Editing an antibody Fv against the restriction alleviation protein Lar

The target is the restriction alleviation protein Lar from Eubacteriales, or possibly one domain of it. The site consists mostly of β-strands and nearby loops, and the binder is an antibody Fv.

Target sequence: MKWLRNLESLSECDKVGSCPFCGSNDTGYNATKVNGDMGYVVIWCNECKKFYVISRAKITEKMKNSQDVPKGIF

Starting Fv: VH: EVQLVQSGAEVKKPGSSVKVSCKASGGTFRRYPISWVRQAPGQGLEWMGAIIPKFGYANYAQKFQGRVTITADESTSTAYMELSSLRSEDTAVYYCARDFPASGDGHYWGQGTLVTVSS VL: NFMLTQPHSVSESPGKTVTISCTRSSGSIGSNPVQWYQQRPGSAPTTVIYEYNKRPSGVPDRFSGSIDSSSNSASLTISGLKTEDEADYYCQSDHGYMLPWIFGGGTKLTVL

In silico complex, binder last:
């Protein structure tokens, strides 16, 4: 999976890091709780518009940089 | 308390399209998935797809890919499911449903919308 | 992708206990939460159990859910059966939020 390193970085450091497709550092994520501490995470690159959805993940208090998904990503 | 209220029953001809609405009230609409499920007469339940209303991200069951479109309008708290190229086999009750995050009440279901496809 | 298999029908007398099984074809039953829905004729489904064994508000405690890893199944147990429990029951699991829901074929419960 191309986003594996980004998912690890997000989990450990609250940073998505560089886009694995285009190398841009202009990346972001959204973490949303659905049931208790469980929810979904969307990660994206603003340059190339590639994204990934983690459909069931633990949403932790360390996830402090969550943003709404920009228009144009989907 | 969330309630899901669907549009009324429809009778359609083969080859046409139907668009069913699902209005959410009494709760948060935009962030949580809304799923669409159908049930043919005397048959079981079948998932069609889902949407996250705020982002407009939809995903569809492979069986319906290319014929179904799921959308949402945040301003009216309404999700829509449109099924095209209708066949008699699409005669079913169509339900919207959503999960609630922190309450532990599980999925809420709309009342259902009967779509009858007949020549 | 996986399937959930339920018996087509079960029956039992008022006051007794019935168990409806839901067997998963591949992967572990414990990997994806299981819900149970009750559907009376002409009505929408309603949730009686979610996340294997949890009851929504208003569902009587005579409804319970469990899983068994050795048979790779979930079960809905209804004790103290009442005639109003006569309905179709569906188990459901999923692949995650925004991913396909998988339903069992449904079980018709008759209370005689």
């Amino acid at each position: 999976m191309k986003w594996l390193r980004n998912l690890e970085s997000l989990s450990e450091c609250d940073k998505v890091g560089s886009c694995p497709f285009c190398g841009s550092n202009d990346t972001g994520y959204n973490a949303t709780k659905v049931n208790g501490d469980m929810g979904y995470v969307v990660i994206w690159c603003n340059e190339c518009k590639k994204f990934y959805v983690i459909s069931r993940a633990k949403i932790t208090e360390k996830m402090k940089n969550s943003q709404d998904v920009p228009k144009g990503i989907f | 308390e969330v309630q899901l209220v669907q549009s009324g029953a429809e009778v359609k001809k083969p080859g046409s399209s139907v668009k069913v609405s699902c209005k959410a009230s009494g709760g948060t609409f935009r962030r949580y998935p809304i799923s669409w499920v159908r049930q043919a007469p005397g048959q079981g339940l079948e998932w069609m797809g889902a949407i996250i209303p705020k982002f407009g991200y939809a995903n569809y069951a492979q069986k319906f890919q290319g014929r179904v479109t799921i959308t949402a309008d945040e301003s009216t708290s309404t999700a829509y499911m449109e099924l095209s190229s209708l066949r008699s086999e699409d005669t079913a009750v169509y339900y919207c449903a959503r999960d609630f995050p922190a309450s532990g009440d599980g999925h809420y279901w709309g009342q259902g919308t009967l779509v009858t496809v007949s020549s | 992708n996986f399937m959930l298999t339920q018996p087509h029908s079960v029956s039992e007398s008022p006051g007794k206990t019935v168990t409806i099984s839901c067997t998963r074809s591949s992967g572990s039953i414990g990997s994806n939460p299981v819900q149970w829905y009750q559907q009376r004729p002409g009505s929408a489904p309603t949730t009686v159990i979610y996340e294997y064994n949890k009851r929504p508000s208003g569902v009587p405690d005579r409804f319970s859910g469990s899983i068994d890893s050795s048979s790779n199944s979930a079960s809905l147990t209804i004790s103290g059966l009442k005639t109003e429990d006569e309905a179709d029951y569906y188990c459901q699991s999923d692949h995650g939020y925004m991913l396909p829901w998988i339903f069992g074929g449904g079980t018709k419960l008759t209370v005689l």

All structures and binding effects here are predicted by a model, and none has been measured. Binder residues carry the label VH or VL, and numbering runs sequentially along each chain.

1. VH Ala58→Pro + VL Pro33→Tyr + VL His95→Glu is predicted to impair binding relative to the starting design, the first running best. In that design VL Pro33 rests against target Arg56, VL His95 grazes it, and VH Ala58 has no stable contact. The variant cannot be placed reliably, so its contacts offer no explanation.

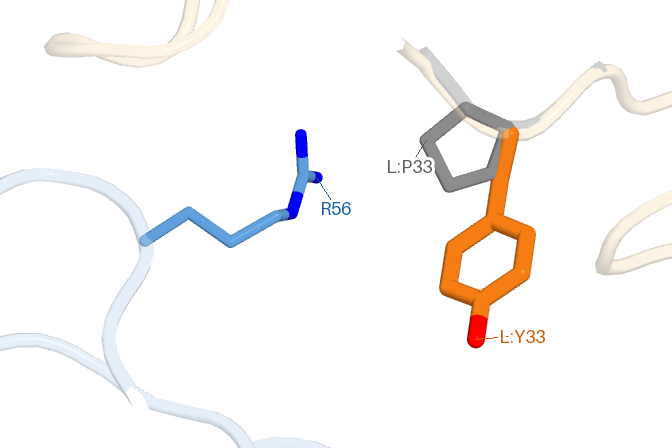
VL Pro33→Tyr is overlaid on the earlier pose near target Arg56, with the old side chain gray, the new one orange and the target's residues blue. Throughout, dashed lines are the polar contacts of just the one model drawn; the text counts only contacts that most of the models share.

2. VH Ile52→Glu + VH Phe55→Lys + VL Tyr97→Leu comes out far behind in the prediction. Both original VH residues lie against target Tyr40, and the phenylalanine also meets target Asn30, Val69 and Phe74. The new pose is uncertain, but charges probably suit this largely nonpolar patch poorly, because burying them strips away their water.

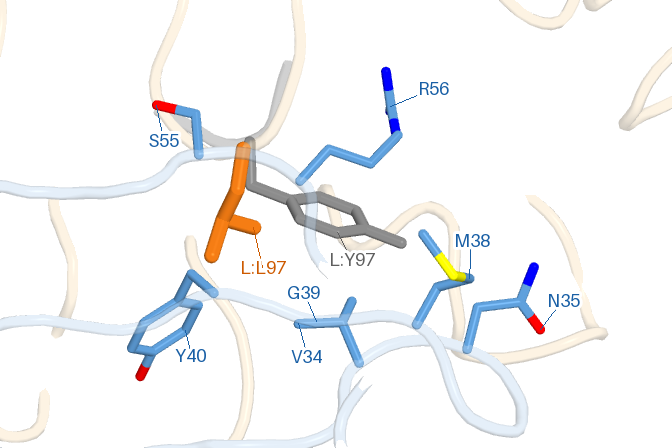
VL Tyr97→Leu is laid onto the earlier pose among target Val34, Gly39, Ser55 and Arg56.

3. VH Ile52→Arg + VH Tyr57→Asn + VH Phe100→Val gives a much poorer predicted binder. VH Tyr57 nestles against target Phe51, Val53 and Phe74, whereas VH Phe100 only brushes target Val34 and Asn35. No dependable pose emerges. Losing the tyrosine ring and bringing a charge near target Tyr40 are both plausible costs.

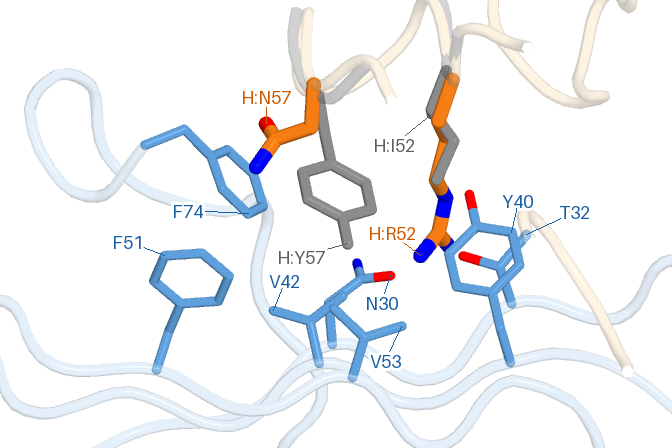
VH Tyr57→Asn + VH Ile52→Arg is overlaid on the earlier pose beside target Tyr40, Phe51, Val53 and Phe74.

4. VH Phe55→Tyr + VH Pro101→Asp + VL Leu99→Ile is predicted to be harmless but brings no gain, and the running best stays. VH Tyr55 still meets target Val69 and Phe74, loses the packing with target Tyr40, and hydrogen-bonds to target Asn30. VH Asp101 remains peripheral, and VL Ile99 touches target Ser55 as leucine does. New hydrogen bonds join VL Tyr97 to target Arg56 and the VL Met98 backbone to target Ser55. Gains and losses may cancel.

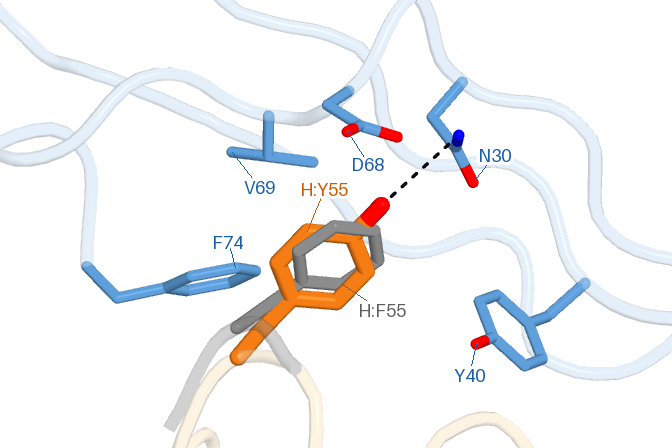
VH Phe55→Tyr is shown with target Asn30, Tyr40, Val69 and Phe74.

5. VH Tyr32→Trp + VH Tyr57→Trp + VL Pro33→Asn is predicted to be harmful. VH Tyr32 leans on target Val34, VH Tyr57 on the patch around target Phe51, and VL Pro33 on target Arg56. Tryptophan keeps aromatic character but may be too bulky, a guess that the uncertain new pose cannot confirm.

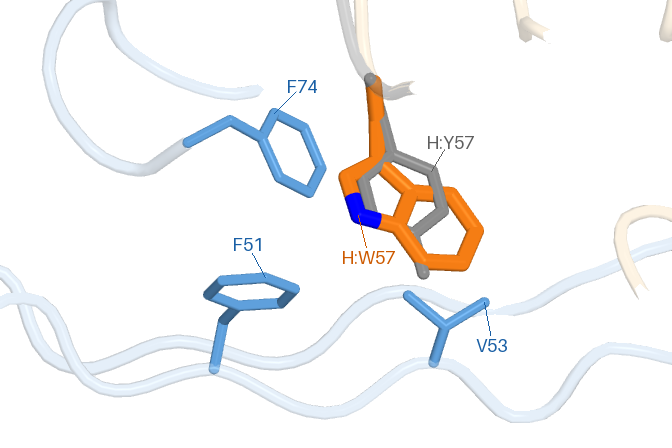
VH Tyr57→Trp appears beside target Phe51, Val53 and Phe74.

6. With VH Ile52→Tyr + VH Asp99→Tyr + VL Asp94→Glu, the design comes out behind in the prediction. Beforehand, VH Ile52 touches target Tyr40, VH Asp99 has no steady partner, and VL Asp94 forms a salt bridge with target Arg56. Glutamate keeps the charge but holds it farther out, which could disturb that pairing. The new contacts are unresolved.

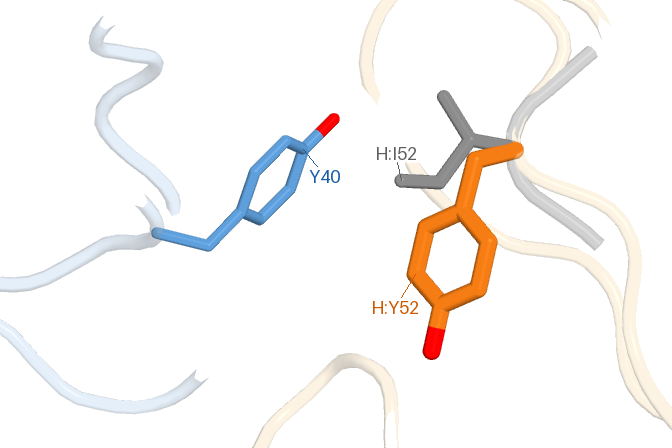
VH Ile52→Tyr is shown next to target Tyr40.

7. VH Phe55→Met + VH Tyr57→Val + VL Pro33→Glu makes a poorer predicted binder. It removes both rings that meet target Phe74, and nonpolar chains may not replace their broad, flat faces. Glutamate could in principle attract target Arg56, but there is no reliable pose to show it.

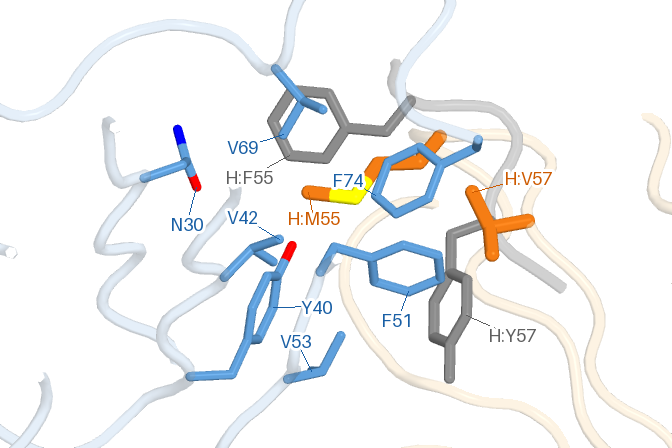
VH Phe55→Met + VH Tyr57→Val is drawn with target Tyr40, Phe51, Val53, Val69 and Phe74.

8. VH Lys54→Glu + VH Ala102→Leu + VL Tyr97→Ile is predicted to impair binding. VH Lys54 forms a salt bridge with target Asp68, so reversing its charge may bring repulsion. VL Tyr97 lies across target Val34, Gly39, Ser55 and Arg56, while VH Ala102 skims the surface near target Asn35. With the variant's placement unsettled, no single cause stands out.

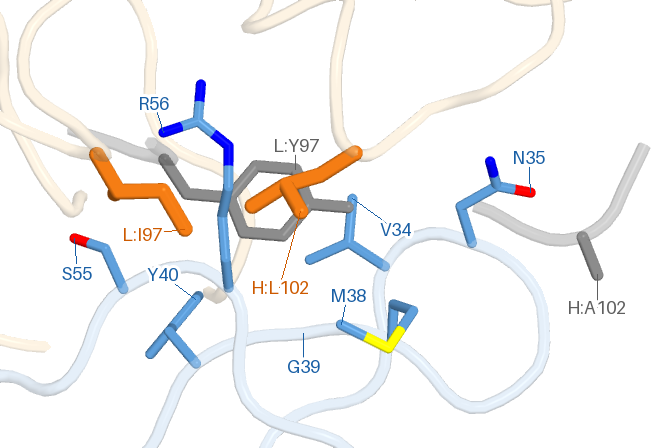
VL Tyr97→Ile + VH Ala102→Leu appears with target Val34, Asn35, Gly39, Ser55 and Arg56.

9. VH Arg31→Lys + VH Tyr57→Gln + VH Phe100→Arg falls behind in the prediction. VH Arg31 rests on target Thr32, and its backbone hydrogen-bonds to target Tyr40. Lysine is a mild replacement, so suspicion falls more on the lost VH Tyr57 ring, although the new pose is too doubtful to tell.

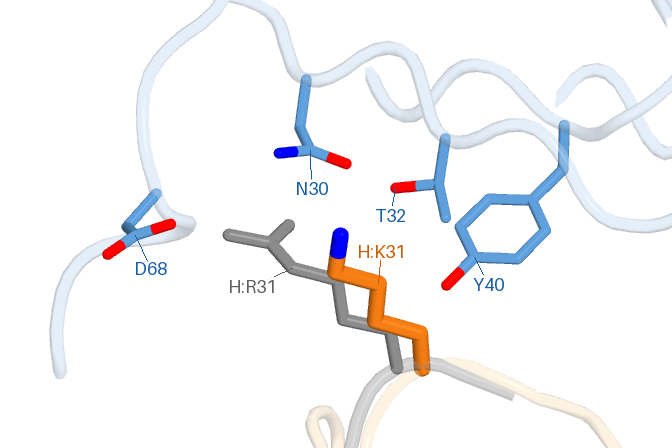
VH Arg31→Lys is shown near target Asn30, Thr32, Tyr40 and Asp68.

10. The combination VH Arg31→Lys + VH Ile52→Trp + VH Phe100→Thr is predicted to be harmful. Tryptophan may crowd the space that isoleucine fills beside target Tyr40, and threonine removes a ring in light contact with target Val34. The variant has no trustworthy pose to test either idea.

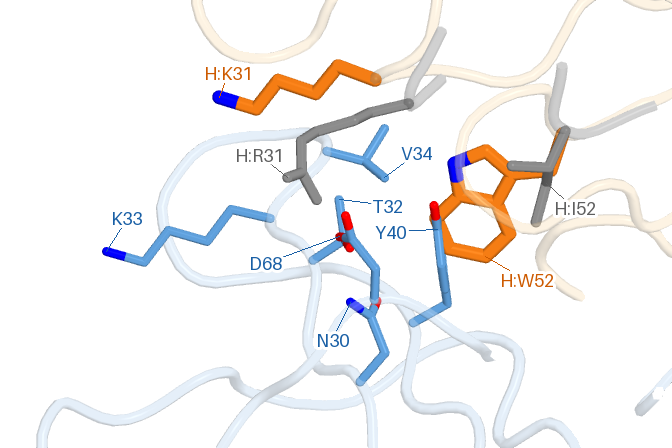
VH Ile52→Trp + VH Arg31→Lys is laid onto the earlier pose near target Thr32 and Tyr40.

11. VH Ile52→Leu + VH Phe55→Pro + VL Asn32→Gly yields a poorer predicted binder. Leucine keeps nonpolar chemistry beside target Tyr40, and VL Asn32 has only glancing contact with target Arg56 to lose. Proline is the likelier liability, since it removes a well-packed ring and constrains the backbone, but the resulting contacts are unknown.

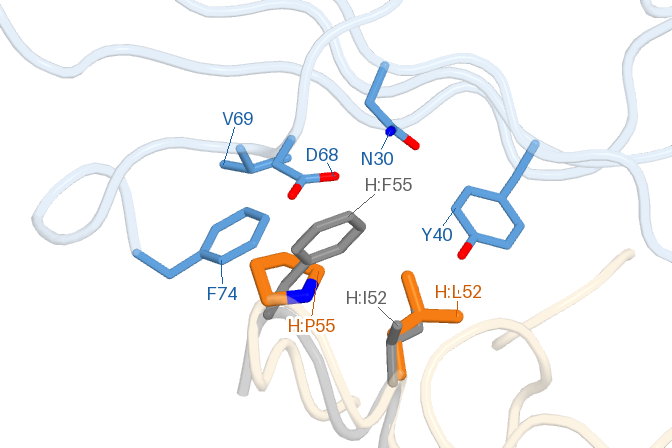
VH Phe55→Pro + VH Ile52→Leu is drawn with target Asn30, Tyr40, Val69 and Phe74.

12. VH Phe55→Val + VH Tyr57→Asn + VL Tyr97→Phe is predicted to impair binding, so the starting design remains the running best. VL Tyr97 pairs with target Ser55 backbone to backbone, which phenylalanine could also do. Loss of the VH rings around target Phe74 seems a likelier cause, though the variant cannot be positioned with confidence.

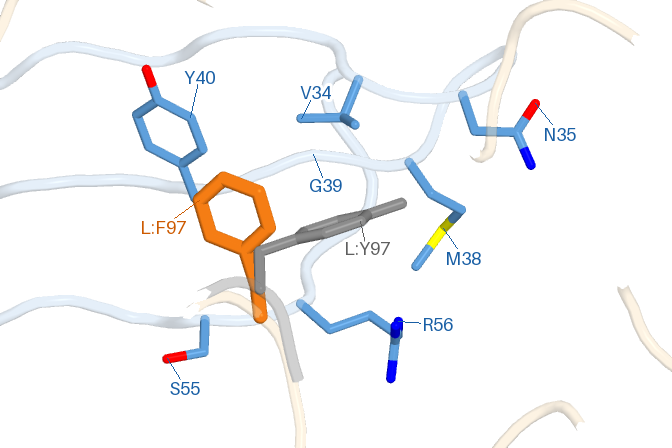
VL Tyr97→Phe is overlaid on the earlier pose among target Val34, Gly39, Ser55 and Arg56.

13. VH Arg31→Asn + VH Ser103→Pro + VH His107→Tyr comes out far ahead in the prediction and becomes the running best. VH Asn31 keeps the contact with target Thr32 but lacks the backbone bond to target Tyr40. Previously idle CDR-H3 positions now take part, as VH Pro103 settles against target Asn35 and VH Tyr107 hydrogen-bonds to target Arg56. The pose shifts, bringing VH Phe100 onto target Met38 and Gly39, and VH Lys54 trades its salt bridge for a hydrogen bond to target Thr32. VL Pro33 leaves target Arg56, and VL Glu51 loses its hydrogen bond to target Asn35. Fuller use of CDR-H3 probably outweighs these losses, but no edit can be credited alone.

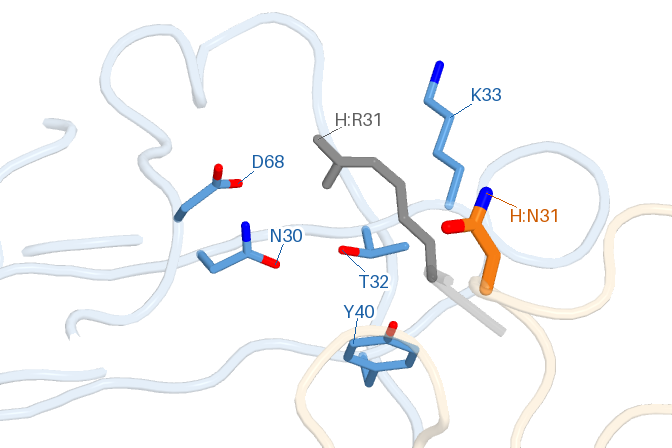
VH Arg31→Asn appears with target Asn30, Thr32, Lys33 and Tyr40.

14. VH Ile52→Leu + VL Pro33→Tyr + VL Pro100→Val is predicted to improve binding, and all three edits join the running best. VH Leu52 still meets target Tyr40, VL Tyr33 has no stable contact, and VL Val100 just reaches target Ser55. The benefit may be indirect, since VH Tyr32 gains a hydrogen bond to the target Val34 backbone and VH Asp99 gains a salt bridge with target Arg56. Two of these edits appear in steps 1 and 11, a reminder that a group's outcome need not apply to each member.

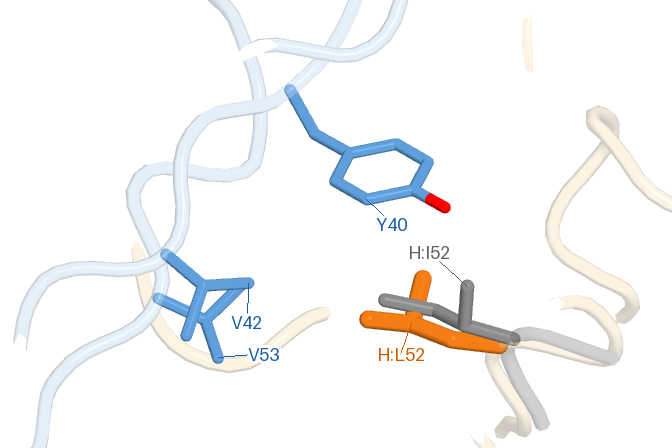
VH Ile52→Leu is shown beside target Tyr40, Val42 and Val53.

15. VH Leu52→Ile + VH Phe100→Leu + VL Tyr97→Val is a much poorer predicted binder than the running best. VH Ile52 retains target Tyr40, and VH Leu100 retains target Val34, Met38, Gly39 and Arg56. VL Tyr97 by now spans target Met1, Tyr52 and Ile54, of which valine reaches only Tyr52. Despite new contacts elsewhere, the VH Asp99 salt bridge disappears, as does packing of VH Phe55 with target Tyr40 and VL Asp94 with target Arg56. The smaller side chains may loosen the overall fit.

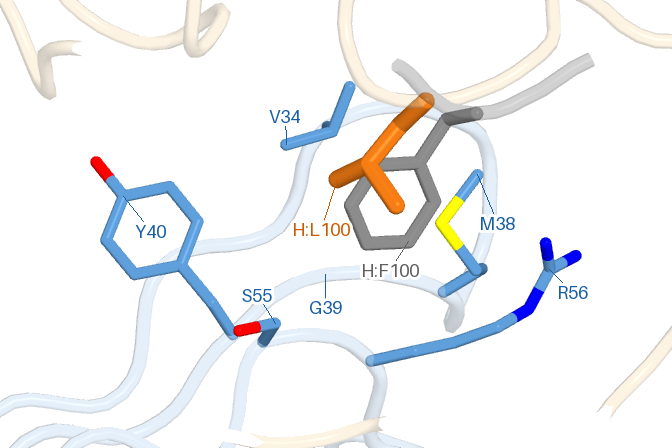
VH Phe100→Leu is drawn among target Val34, Met38, Gly39 and Arg56.

16. VH Phe55→Val + VH Pro101→Lys + VL Leu99→Asn is predicted to be very harmful and is not kept. VH Val55 has the same neighbors as phenylalanine but offers less surface, and VH Lys101 preserves a backbone hydrogen bond to target Asn35. VL Asn99 touches target Ser55 but loses leucine's backbone bond to it and its contact with target Val53. Although other contacts form, VL Met98 also loses its bond to target Ser55, and VL Asp94 its packing with target Arg56. Poorer nonpolar packing and a disturbed CDR-L3 may both contribute.

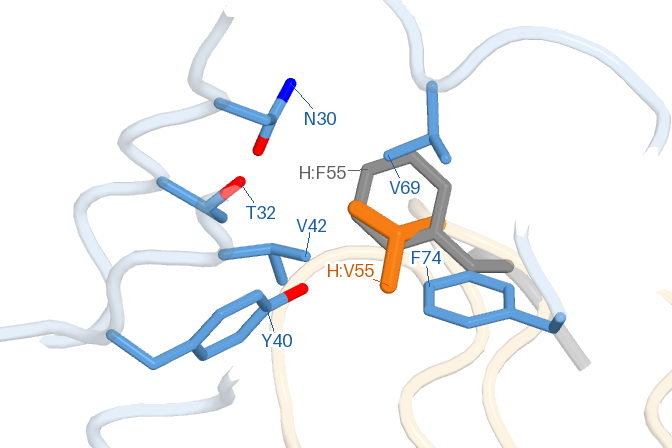
VH Phe55→Val appears with target Asn30, Tyr40, Val69 and Phe74.

The overall best is the design from step 14, a far better predicted binder than the start, with a confidently modelled interface. It carries VH Arg31→Asn + VH Ile52→Leu + VH Ser103→Pro + VH His107→Tyr + VL Pro33→Tyr + VL Pro100→Val.

Final Fv: VH: EVQLVQSGAEVKKPGSSVKVSCKASGGTFRNYPISWVRQAPGQGLEWMGAILPKFGYANYAQKFQGRVTITADESTSTAYMELSSLRSEDTAVYYCARDFPAPGDGYYWGQGTLVTVSS VL: NFMLTQPHSVSESPGKTVTISCTRSSGSIGSNYVQWYQQRPGSAPTTVIYEYNKRPSGVPDRFSGSIDSSSNSASLTISGLKTEDEADYYCQSDHGYMLVWIFGGGTKLTVL

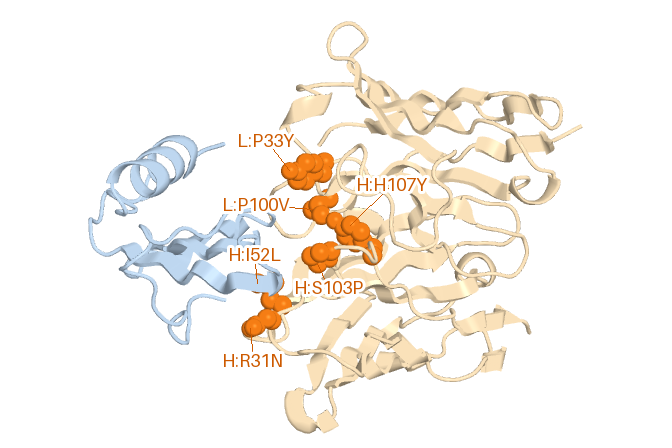
The whole final complex shows the target in pale blue and the binder in pale orange, with side chains that differ from the start as orange spheres.

The predictions favor a binder that covers target Tyr40, Phe51, Val53, Val69 and Phe74 with a medium aliphatic side chain at VH 52 and single aromatic rings at VH 55 and 57. They also favor a closely engaged CDR-H3, with VH Phe100 over target Val34, Met38 and Gly39, and VH Pro103 against target Asn35. Target Arg56 is met by the acids VH Asp99 and VL Asp94 and by a hydrogen bond from VH Tyr107. Along target Tyr52 to Ser55, the preferred design places aromatic VL Tyr97 and nonpolar VL Met98 and Leu99, supported by backbone hydrogen bonds.

Because every step combines edits, the cautions are inferences. The predictions argue against charged or bulky residues at VH 52, removing the rings at VH 55, VH 57, VH 100 or VL 97, and making VL 99 polar.